The target is YdfZ, a small putative selenoprotein from Escherichia coli. The site on it combines a short helix with neighbouring strands and loops, and is rich in arginines. The binder was an antibody Fv. None of these designs was made or assayed, so every structure and binding outcome is a prediction.

Target sequence: MTTYDRNRNAITTGSRVMVSGTGHTGKILSIDTEGLTAEQIRRGKTVVVEGCEEKLAPLDLIRLGMN

Starting Fv: VH: EVQLVESGGGLVQPGGSLRLSCAASGFTFSKYWMNWVRQAPGKGLEWVGEILRKSSGYTTHYAESVKGRFTISRDDSKNSLYLQMNSLKTEDTAVYYCARDPGFDIDDYNPDDDEMPWGQGTTVTVSS VL: DIVMTQTPLSLSVTPGQPASISCKSSQSSDESDVEDFLNWVLQKPGQSPQRLIYEASNLVSGVPDRFSGSGSGTDFTLKISRVEAEDVGVYYCMQDGPTYTFGQGTKLEIK

Here is the predicted structure of the unmutated complex.
């Protein structure tokens, strides 16, 4: 499943991201999609990022380099 | 039920300052990103800026036309959004609206979150 | 920068007749799907704006089903199947990805 980061870059499971508020970096482990529209996915707390205890919104993330 | 009420508009001279407020009610204010949008007399809508929610670090972003002069802040304990406008220019004359971004908590989804409510607006006039 | 171009800028319609408004995006350089970010907003005379459609074709809760949105790529259309007097106002297309970019607006009037 593909959604979009803060800069409107495509992100998916396995993408490396930085959390804009903290600077933490990690891979996306999962994205909640079931029963959600694209708007709900990118604005809701739908993303599990490696090393983060709370789910994050795609729009709080910045895609890094390759994935 | 959802209400956004702007206040603080008025007449100010070029170079002056004004602080706008937006009082929110009928929803959990802290869950939502908030926006300011303006409309010059007889013109279309123009985005001014945004402030994200606490979990996003309250990050702000601004239109190039206001960057460095306007500052958006919020106080979640008061359900209030603010726009500090400094170094005002005549081209800043507009009705200023606050608007709730259609953000939400995935576990507490409300079908009305797709509305994207706006306030009634407050008028700022920058004139000699 | 994204530019949203609406046509026509003004539209006069006999009650009960259909209306159609076009919106063209200059397209983002980031290869994102504009459809996911495309909204239609109505500002009725003397009122604040209200959202009608999101994600190009999804009707906002409470909006009459005579409104519909369609399109893909960079070209989008808002249609009203039967215009009513309450539909008068200015219609804006807008992208929210995530900052808002508005078209110029299309004024809808009744003949």
């Amino acid at each position: 499943m593909t959604t979009y980061d803060r800069n409107r870059n495509a992100i998916t499971t396995g993408s490396r991201v930085m959390v804009s508020g903290t600077g933490h970096t990690g891979k996306i482990l999962s994205i909640d999609t079931e029963g959600l529209t694209a708007e709900q996915i990118r604005r809701g707390k739908t993303v599990v990022v490696e090393g983060c205890e709370e789910k994050l919104a795609p729009l709080d993330l910045i895609r890094l380099g390759m994935n | 039920e959802v209400q956004l009420v702007e206040s603080g508009g008025g007449l100010v001279q070029p170079g002056g300052s004004l602080r706008l407020s937006c009082a929110a009610s009928g929803f959990t204010f802290s869950k939502y990103w908030m926006n300011w949008v303006r409309q010059a007399p007889g013109k279309g809508l123009e985005w001014v800026g945004e402030i994200l929610r606490k979990s996003s670090g309250y990050t702000t972003h601004y239109a190039e036309s206001v960057k460095g002069r306007f500052t958006i802040s919020r106080d979640d304990s008061k359900n209030s959004l603010y726009l500090q406008m400094n170094s005002l220019k005549t081209e800043d004359t507009a009705v200023y609206y606050c608007a709730r971004d259609p953000g939400f908590d995935i576990d507490d989804y409300n079908p009305d979150d797709d509305e994207m409510p706006w306030g009634q607006g407050t008028t700022v006039t920058v004139s000699s | 920068d994204i530019v949203m171009t609406q046509t026509p800028l003004s539209l006069s319609v006999t009650p009960g007749q259909p209306a159609s408004i076009s919106c063209k995006s200059s397209q983002s350089s980031d290869e994102s799907d504009v459809e996911d970010f495309l909204n239609w907003v109505l500002q009725k005379p003397g009122q604040s704006p209200q959202r009608l459609i999101y994600e190009a074709s999804n009707l906002v809760s409470g909006v009459p089903d005579r409104f519909s949105g369609s399109g893909s790529g960079t070209d989008f259309t808002l249609k009203i199947s039967r215009v009513e007097a309450e539909d008068v106002g200015v219609y804006y297309c807008m992208q929210d990805g995530p900052t808002y970019t508005f078209g110029q607006g299309t004024k809808l009037e009744i003949k």

Binder residues carry H: or L: for the heavy or light chain, and target residues have no prefix. Numbering is sequential along each chain and follows no antibody scheme.

In the starting model, acidic binder residues formed salt bridges with the arginines: H:E50 with R6, H:D101 with R43, and L:D96 with R42 and R43. CDR-L1 lay against Y4, R8, A38 and R42, while CDR-H3 covered the helix at E39, Q40 and R43. H:W33 rested on L59. Each round applied its substitutions to the running best, initially this design.

## Round 1: H:S55E and L:V34L

On this prediction, H:S55E with L:V34L would make binding about the same. In CDR-H2, the serine had only grazed K45 and D60. The longer glutamate formed a salt bridge with K45 but also approached the like-charged E54. In CDR-L1, leucine brushed R8 much as valine had.

Elsewhere, H:W33 gained contact with A57 and a hydrogen bond to D60, while H:R53 came near the positive K45 and L:S32 lost its hydrogen bond to R8. Gains and losses may have cancelled. Neither substitution was kept.

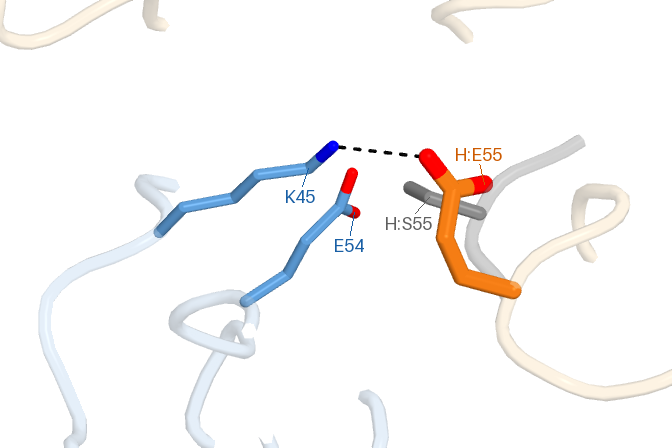
H:S55E beside K45 and E54, with the old side chain in gray, the new one in orange and target residues in blue. Throughout, dashed lines are the polar contacts of just the one model drawn; the text follows the consensus of the predictions, so the two can differ.

## Round 2: H:I106P

Versus the running best, the H:I106P variant was probably an equally good binder. This CDR-H3 isoleucine had leaned against D32 and L36, whereas proline only skimmed K45. H:P102 lost its packing against R43, and L:E31 gained a salt bridge with R63. The isoleucine's contacts thus seemed dispensable or replaceable, but the running best stayed unchanged.

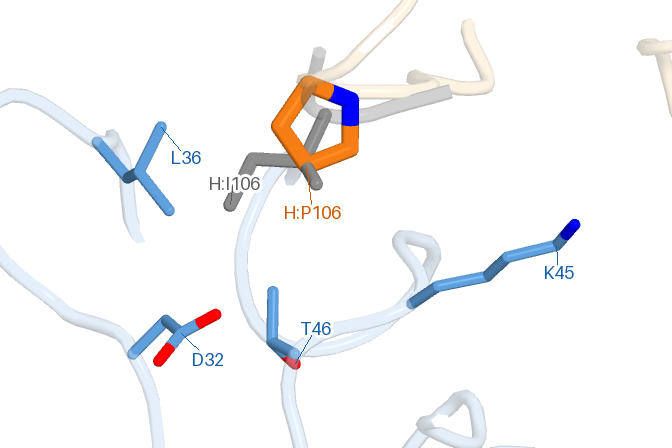
H:I106P with D32, L36, K45 and T46 of the target.

## Round 3: L:S32V

The model suggested that L:S32V left affinity slightly higher than before. In CDR-L1, serine had sat against Y4 and hydrogen-bonded to R8. Valine, which has no hydroxyl, made a packing contact with R8 instead, and L:Y54 picked up T37. An arginine's hydrocarbon stem can accommodate a small nonpolar neighbour, which may have made up for the lost bond. L:S32V was carried forward.

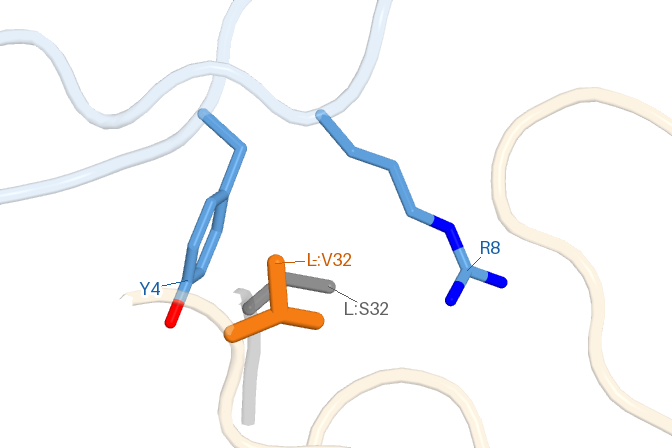
L:S32V with the target's Y4 and R8.

## Round 4: L:S29Y

Against the running best, L:S29Y likely lost on binding. This CDR-L1 serine had made no consistent contact with the target. Tyrosine reached R8, while L:V32 shifted from R8 to Y4, which L:D36 now touched too. In CDR-H3, H:D105 gained K45, but H:F104 left G44 and H:Y109 lost its hydrogen bond to Q40. The ring may have displaced existing interactions in making its own. It was not kept.

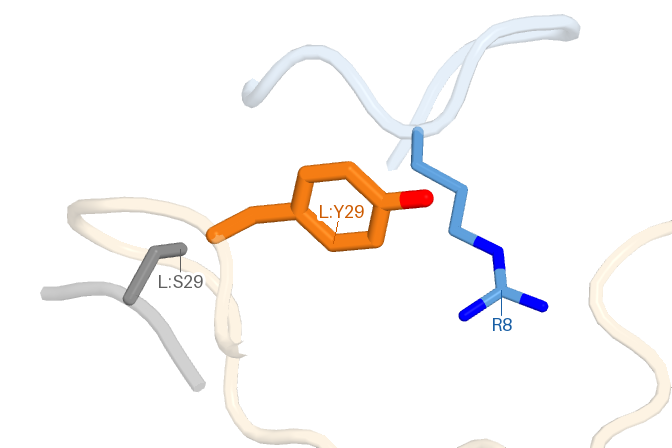
L:S29Y with the target's R8.

## Round 5: L:V32E

Variant L:V32E was predicted to be affinity-lowering. Glutamate stayed against R8 and added a salt bridge to it. H:D105 also met K45, and the L:E31 backbone bonded to Y4, but the backbone hydrogen bond from L:G97 to R8 disappeared. Perhaps the new charge pair did not repay that loss and the cost of stripping water from a carboxylate. Valine stayed.

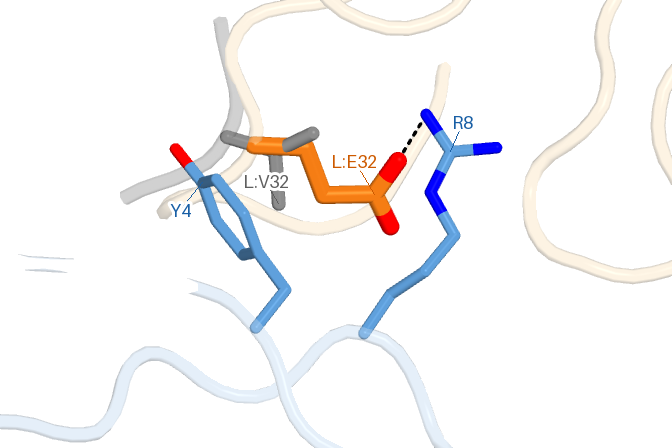
L:V32E shown with Y4 and R8.

## Round 6: L:V32Y

With L:V32Y applied, binding was expected to go down sharply. Valine had fitted against R8, but the tyrosine variant could not be placed reliably on the target, so its contacts were unknown. A plausible inference is that the ring was too large for the space by Y4 and R8. The substitution was dropped.

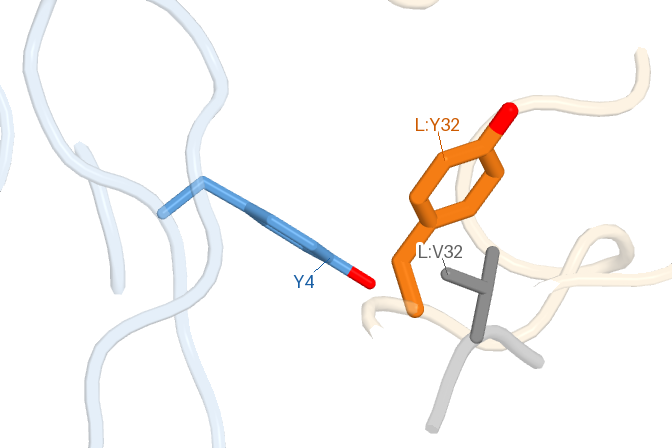
L:V32Y with Y4, the old binder superimposed on the new pose.

## Round 7: L:V34L

On this prediction, L:V34L alone would make binding weaker. The valine had no lasting target contact in the running best, and the leucine variant gave no trustworthy binding geometry, so contacts did not explain the result. An effect on the shape of CDR-L1 was one possibility. Valine was retained.

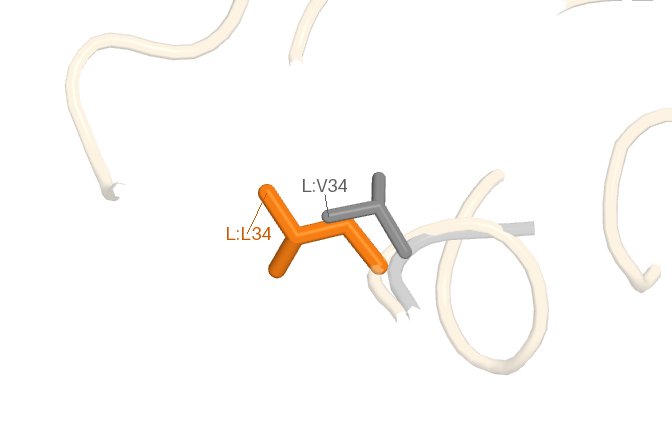
L:V34L, with no target residue near enough to be drawn.

## Round 8: H:P102K and L:D96Y

Versus the running best, the variant with H:P102K and L:D96Y was probably a far weaker binder. The CDR-H3 proline had nestled against E39 and R43. The CDR-L3 aspartate, although close to the acidic E39, had formed salt bridges with R42 and R43 and a backbone hydrogen bond to R43.

The new complex was too uncertain to read contacts from. Removing a negative charge and adding a positive one beside these arginines would be expected to hurt, as might losing proline's rigidity, but neither substitution was tested alone. Both were discarded.

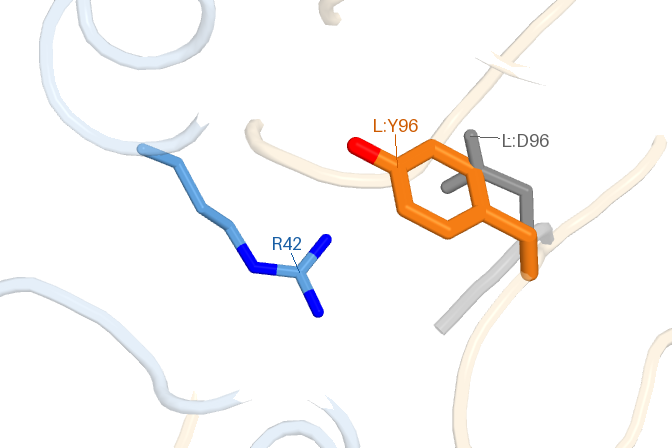
L:D96Y with R42, the old binder superimposed on the new pose.

## Round 9: H:F104Y

The model suggested that H:F104Y left affinity about where it was. In CDR-H3, phenylalanine had covered L36, Q40 and G44, and tyrosine kept L36 and Q40. The H:Y109 hydrogen bond to Q40 was lost, while L:E31 gained a backbone bond to Y4 and L:E55 settled against T37. The shared ring presumably did the work, with little net effect from the hydroxyl. Phenylalanine stayed.

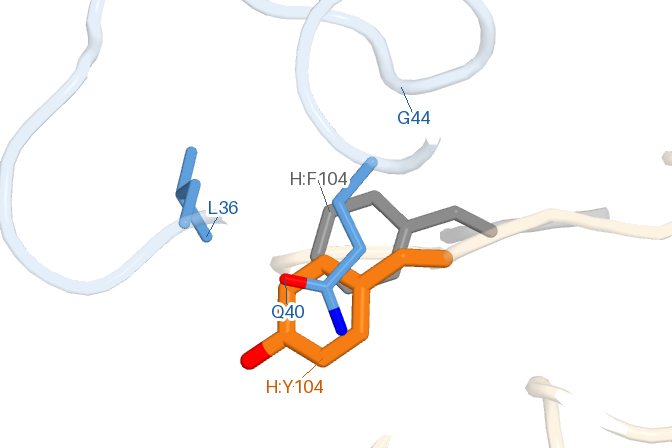
H:F104Y with the target's L36, Q40 and G44.

## Round 10: H:S55E and H:D113W

Against the running best, H:S55E with H:D113W likely won on binding by a wide margin. Where serine had hardly reached K45 and D60, H:E55 formed a salt bridge with K45 and a backbone-to-backbone hydrogen bond with G21. In CDR-H3, H:D113 had lacked a stable contact, whereas tryptophan lay across E39 and Q40. The H:Y109 bond to Q40 and the L:Y54 contact with T37 were lost.

Tryptophan offers a broad surface to the stems of these helix side chains, and the swap also removed a negative charge that may have repelled E39. Still, credit belonged to the pair: the tie in round 1 did not isolate H:S55E, since L:V34L could have masked a benefit. Both substitutions were carried forward.

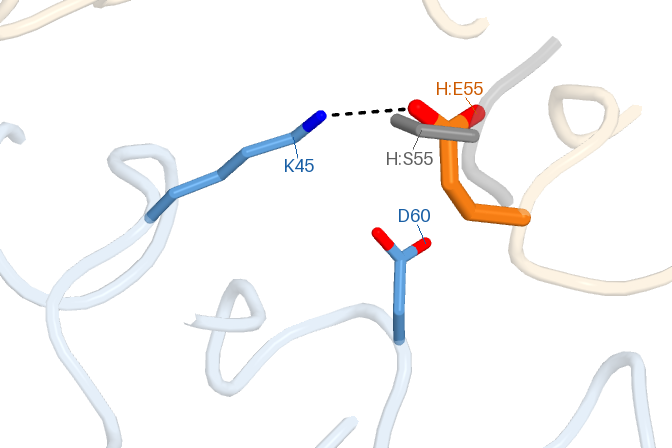
H:S55E with the target's K45 and D60.

## Round 11: L:D36F

Variant L:D36F was computed to be strongly affinity-lowering. At this CDR-L1 position, phenylalanine kept the aspartate's contact with A38 and its backbone hydrogen bond to R42. The losses lay elsewhere: H:P102 left E39, L:V32 left R8, and the L:D33 backbone no longer bonded to Y4. The bulky ring may have disturbed neighbouring loops, or a negative charge near R42 may have mattered. Aspartate was retained.

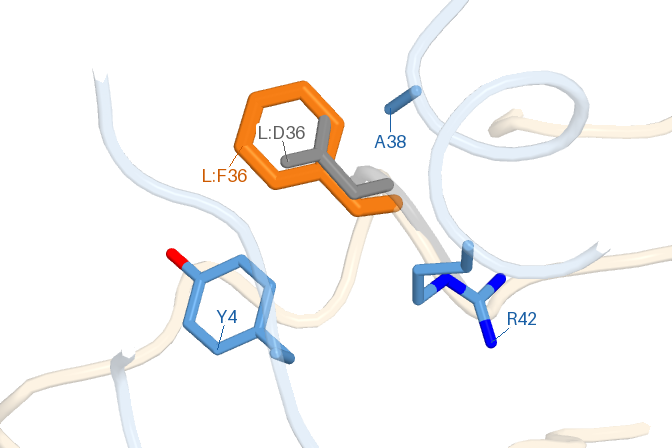
L:D36F shown with Y4, A38 and R42.

## Round 12: H:W33F and L:D33S

With H:W33F and L:D33S applied, binding was expected to go down. The CDR-H1 tryptophan had spanned R43, A57 and L59, but the smaller phenylalanine reached only L59. In CDR-L1, serine preserved the aspartate's backbone hydrogen bond to Y4.

Backbone bonds from H:P102 to R43 and from L:D96 to R8 vanished, while H:E55 met L56, H:I106 met L36 and L:E31 bonded to Y4. Reduced ring coverage was a plausible cause, though the loss of the light chain's charge could not be excluded. Neither substitution was kept.

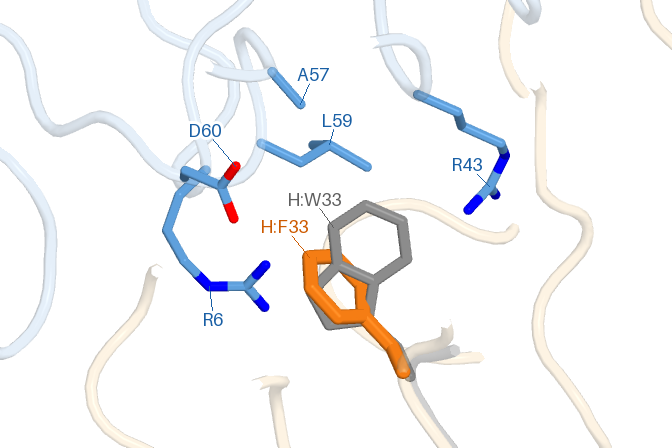
H:W33F with R6, R43, A57, L59 and D60 of the target.

## Round 13: H:R53K

On this prediction, H:R53K would make binding weaker. The CDR-H2 arginine had formed a salt bridge with D60, whereas lysine found no regular partner. H:W33 also lost contact with R43, H:P102 with E39 and L:V32 with R8, although L:E55 gained packing against T37. Charge alone apparently did not replace arginine's reach and flat, hydrogen-bonding guanidinium group. Arginine stayed.

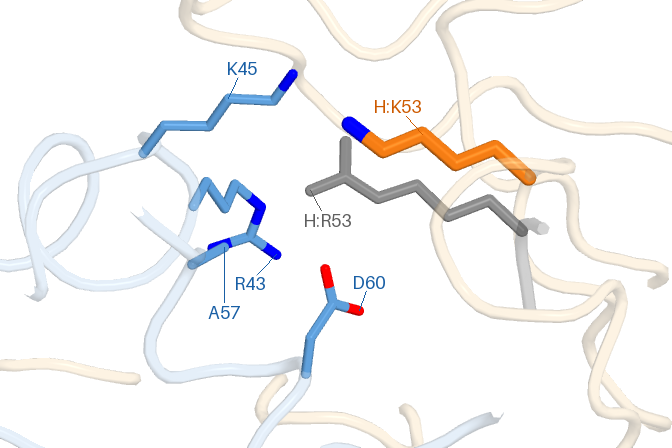
H:R53K shown with R43, K45, A57 and D60.

## Round 14: L:V32S

Versus the running best, the L:V32S variant was probably the stronger binder. Valine had touched Y4 and R8, while serine kept Y4 and hydrogen-bonded to R8. Next door, L:E31 gained a backbone bond to Y4 and a hydrogen bond to the A10 backbone. The backbone bonds from L:D33 to Y4 and from L:D96 to R8 were lost.

This reversed round 3, where valine had held a slight predicted edge. The heavy chain had changed in between, so the choice between these small residues may have depended on how the whole Fv sat. Serine was kept.

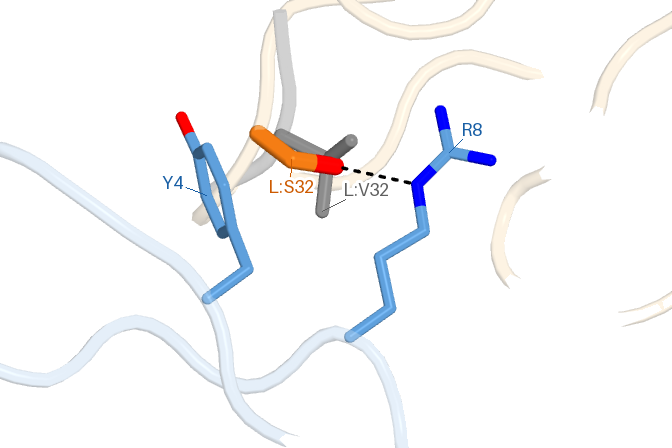
L:V32S with the target's Y4 and R8.

## The overall best and what the target wants

The best design was: VH: EVQLVESGGGLVQPGGSLRLSCAASGFTFSKYWMNWVRQAPGKGLEWVGEILRKESGYTTHYAESVKGRFTISRDDSKNSLYLQMNSLKTEDTAVYYCARDPGFDIDDYNPDWDEMPWGQGTTVTVSS VL: DIVMTQTPLSLSVTPGQPASISCKSSQSSDESDVEDFLNWVLQKPGQSPQRLIYEASNLVSGVPDRFSGSGSGTDFTLKISRVEAEDVGVYYCMQDGPTYTFGQGTKLEIK

It differed from the start only by H:S55E and H:D113W and was predicted to bind far better, with a confidently modelled interface.

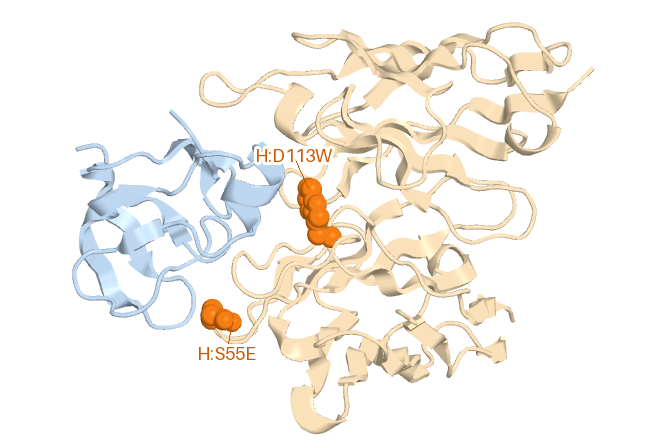
The whole final complex, with the target in pale blue, the binder in pale orange and the side chains changed by H:S55E and H:D113W as orange spheres.

The predictions favored complementary charges across the site: H:E50 for R6, H:D101 for R43, L:D96 for R42 and R43, H:E55 for K45 and L:E31 for R63. The target's acids were met by arginines, H:R53 at D60 and L:R51 at E39.

They also favored aromatic surfaces among those charges, with H:W33 over R43, A57, L59 and D60, and H:W113, tested only alongside H:E55, over E39 and Q40. Either phenylalanine or tyrosine served at H:104. L:F37 covered Y4, R8 and R42, although it was never varied, like several of the charged residues.

CDR-L1 fared best with compact side chains: serine at L:29, valine at L:34, aspartate at L:36 and, with the final heavy chain, serine at L:32. The predictions argued against adding bulk at those positions, replacing H:R53 with lysine, or giving up H:P102 and L:D96 together. A new contact, even a salt bridge, was worth judging only alongside what the rest of the interface lost.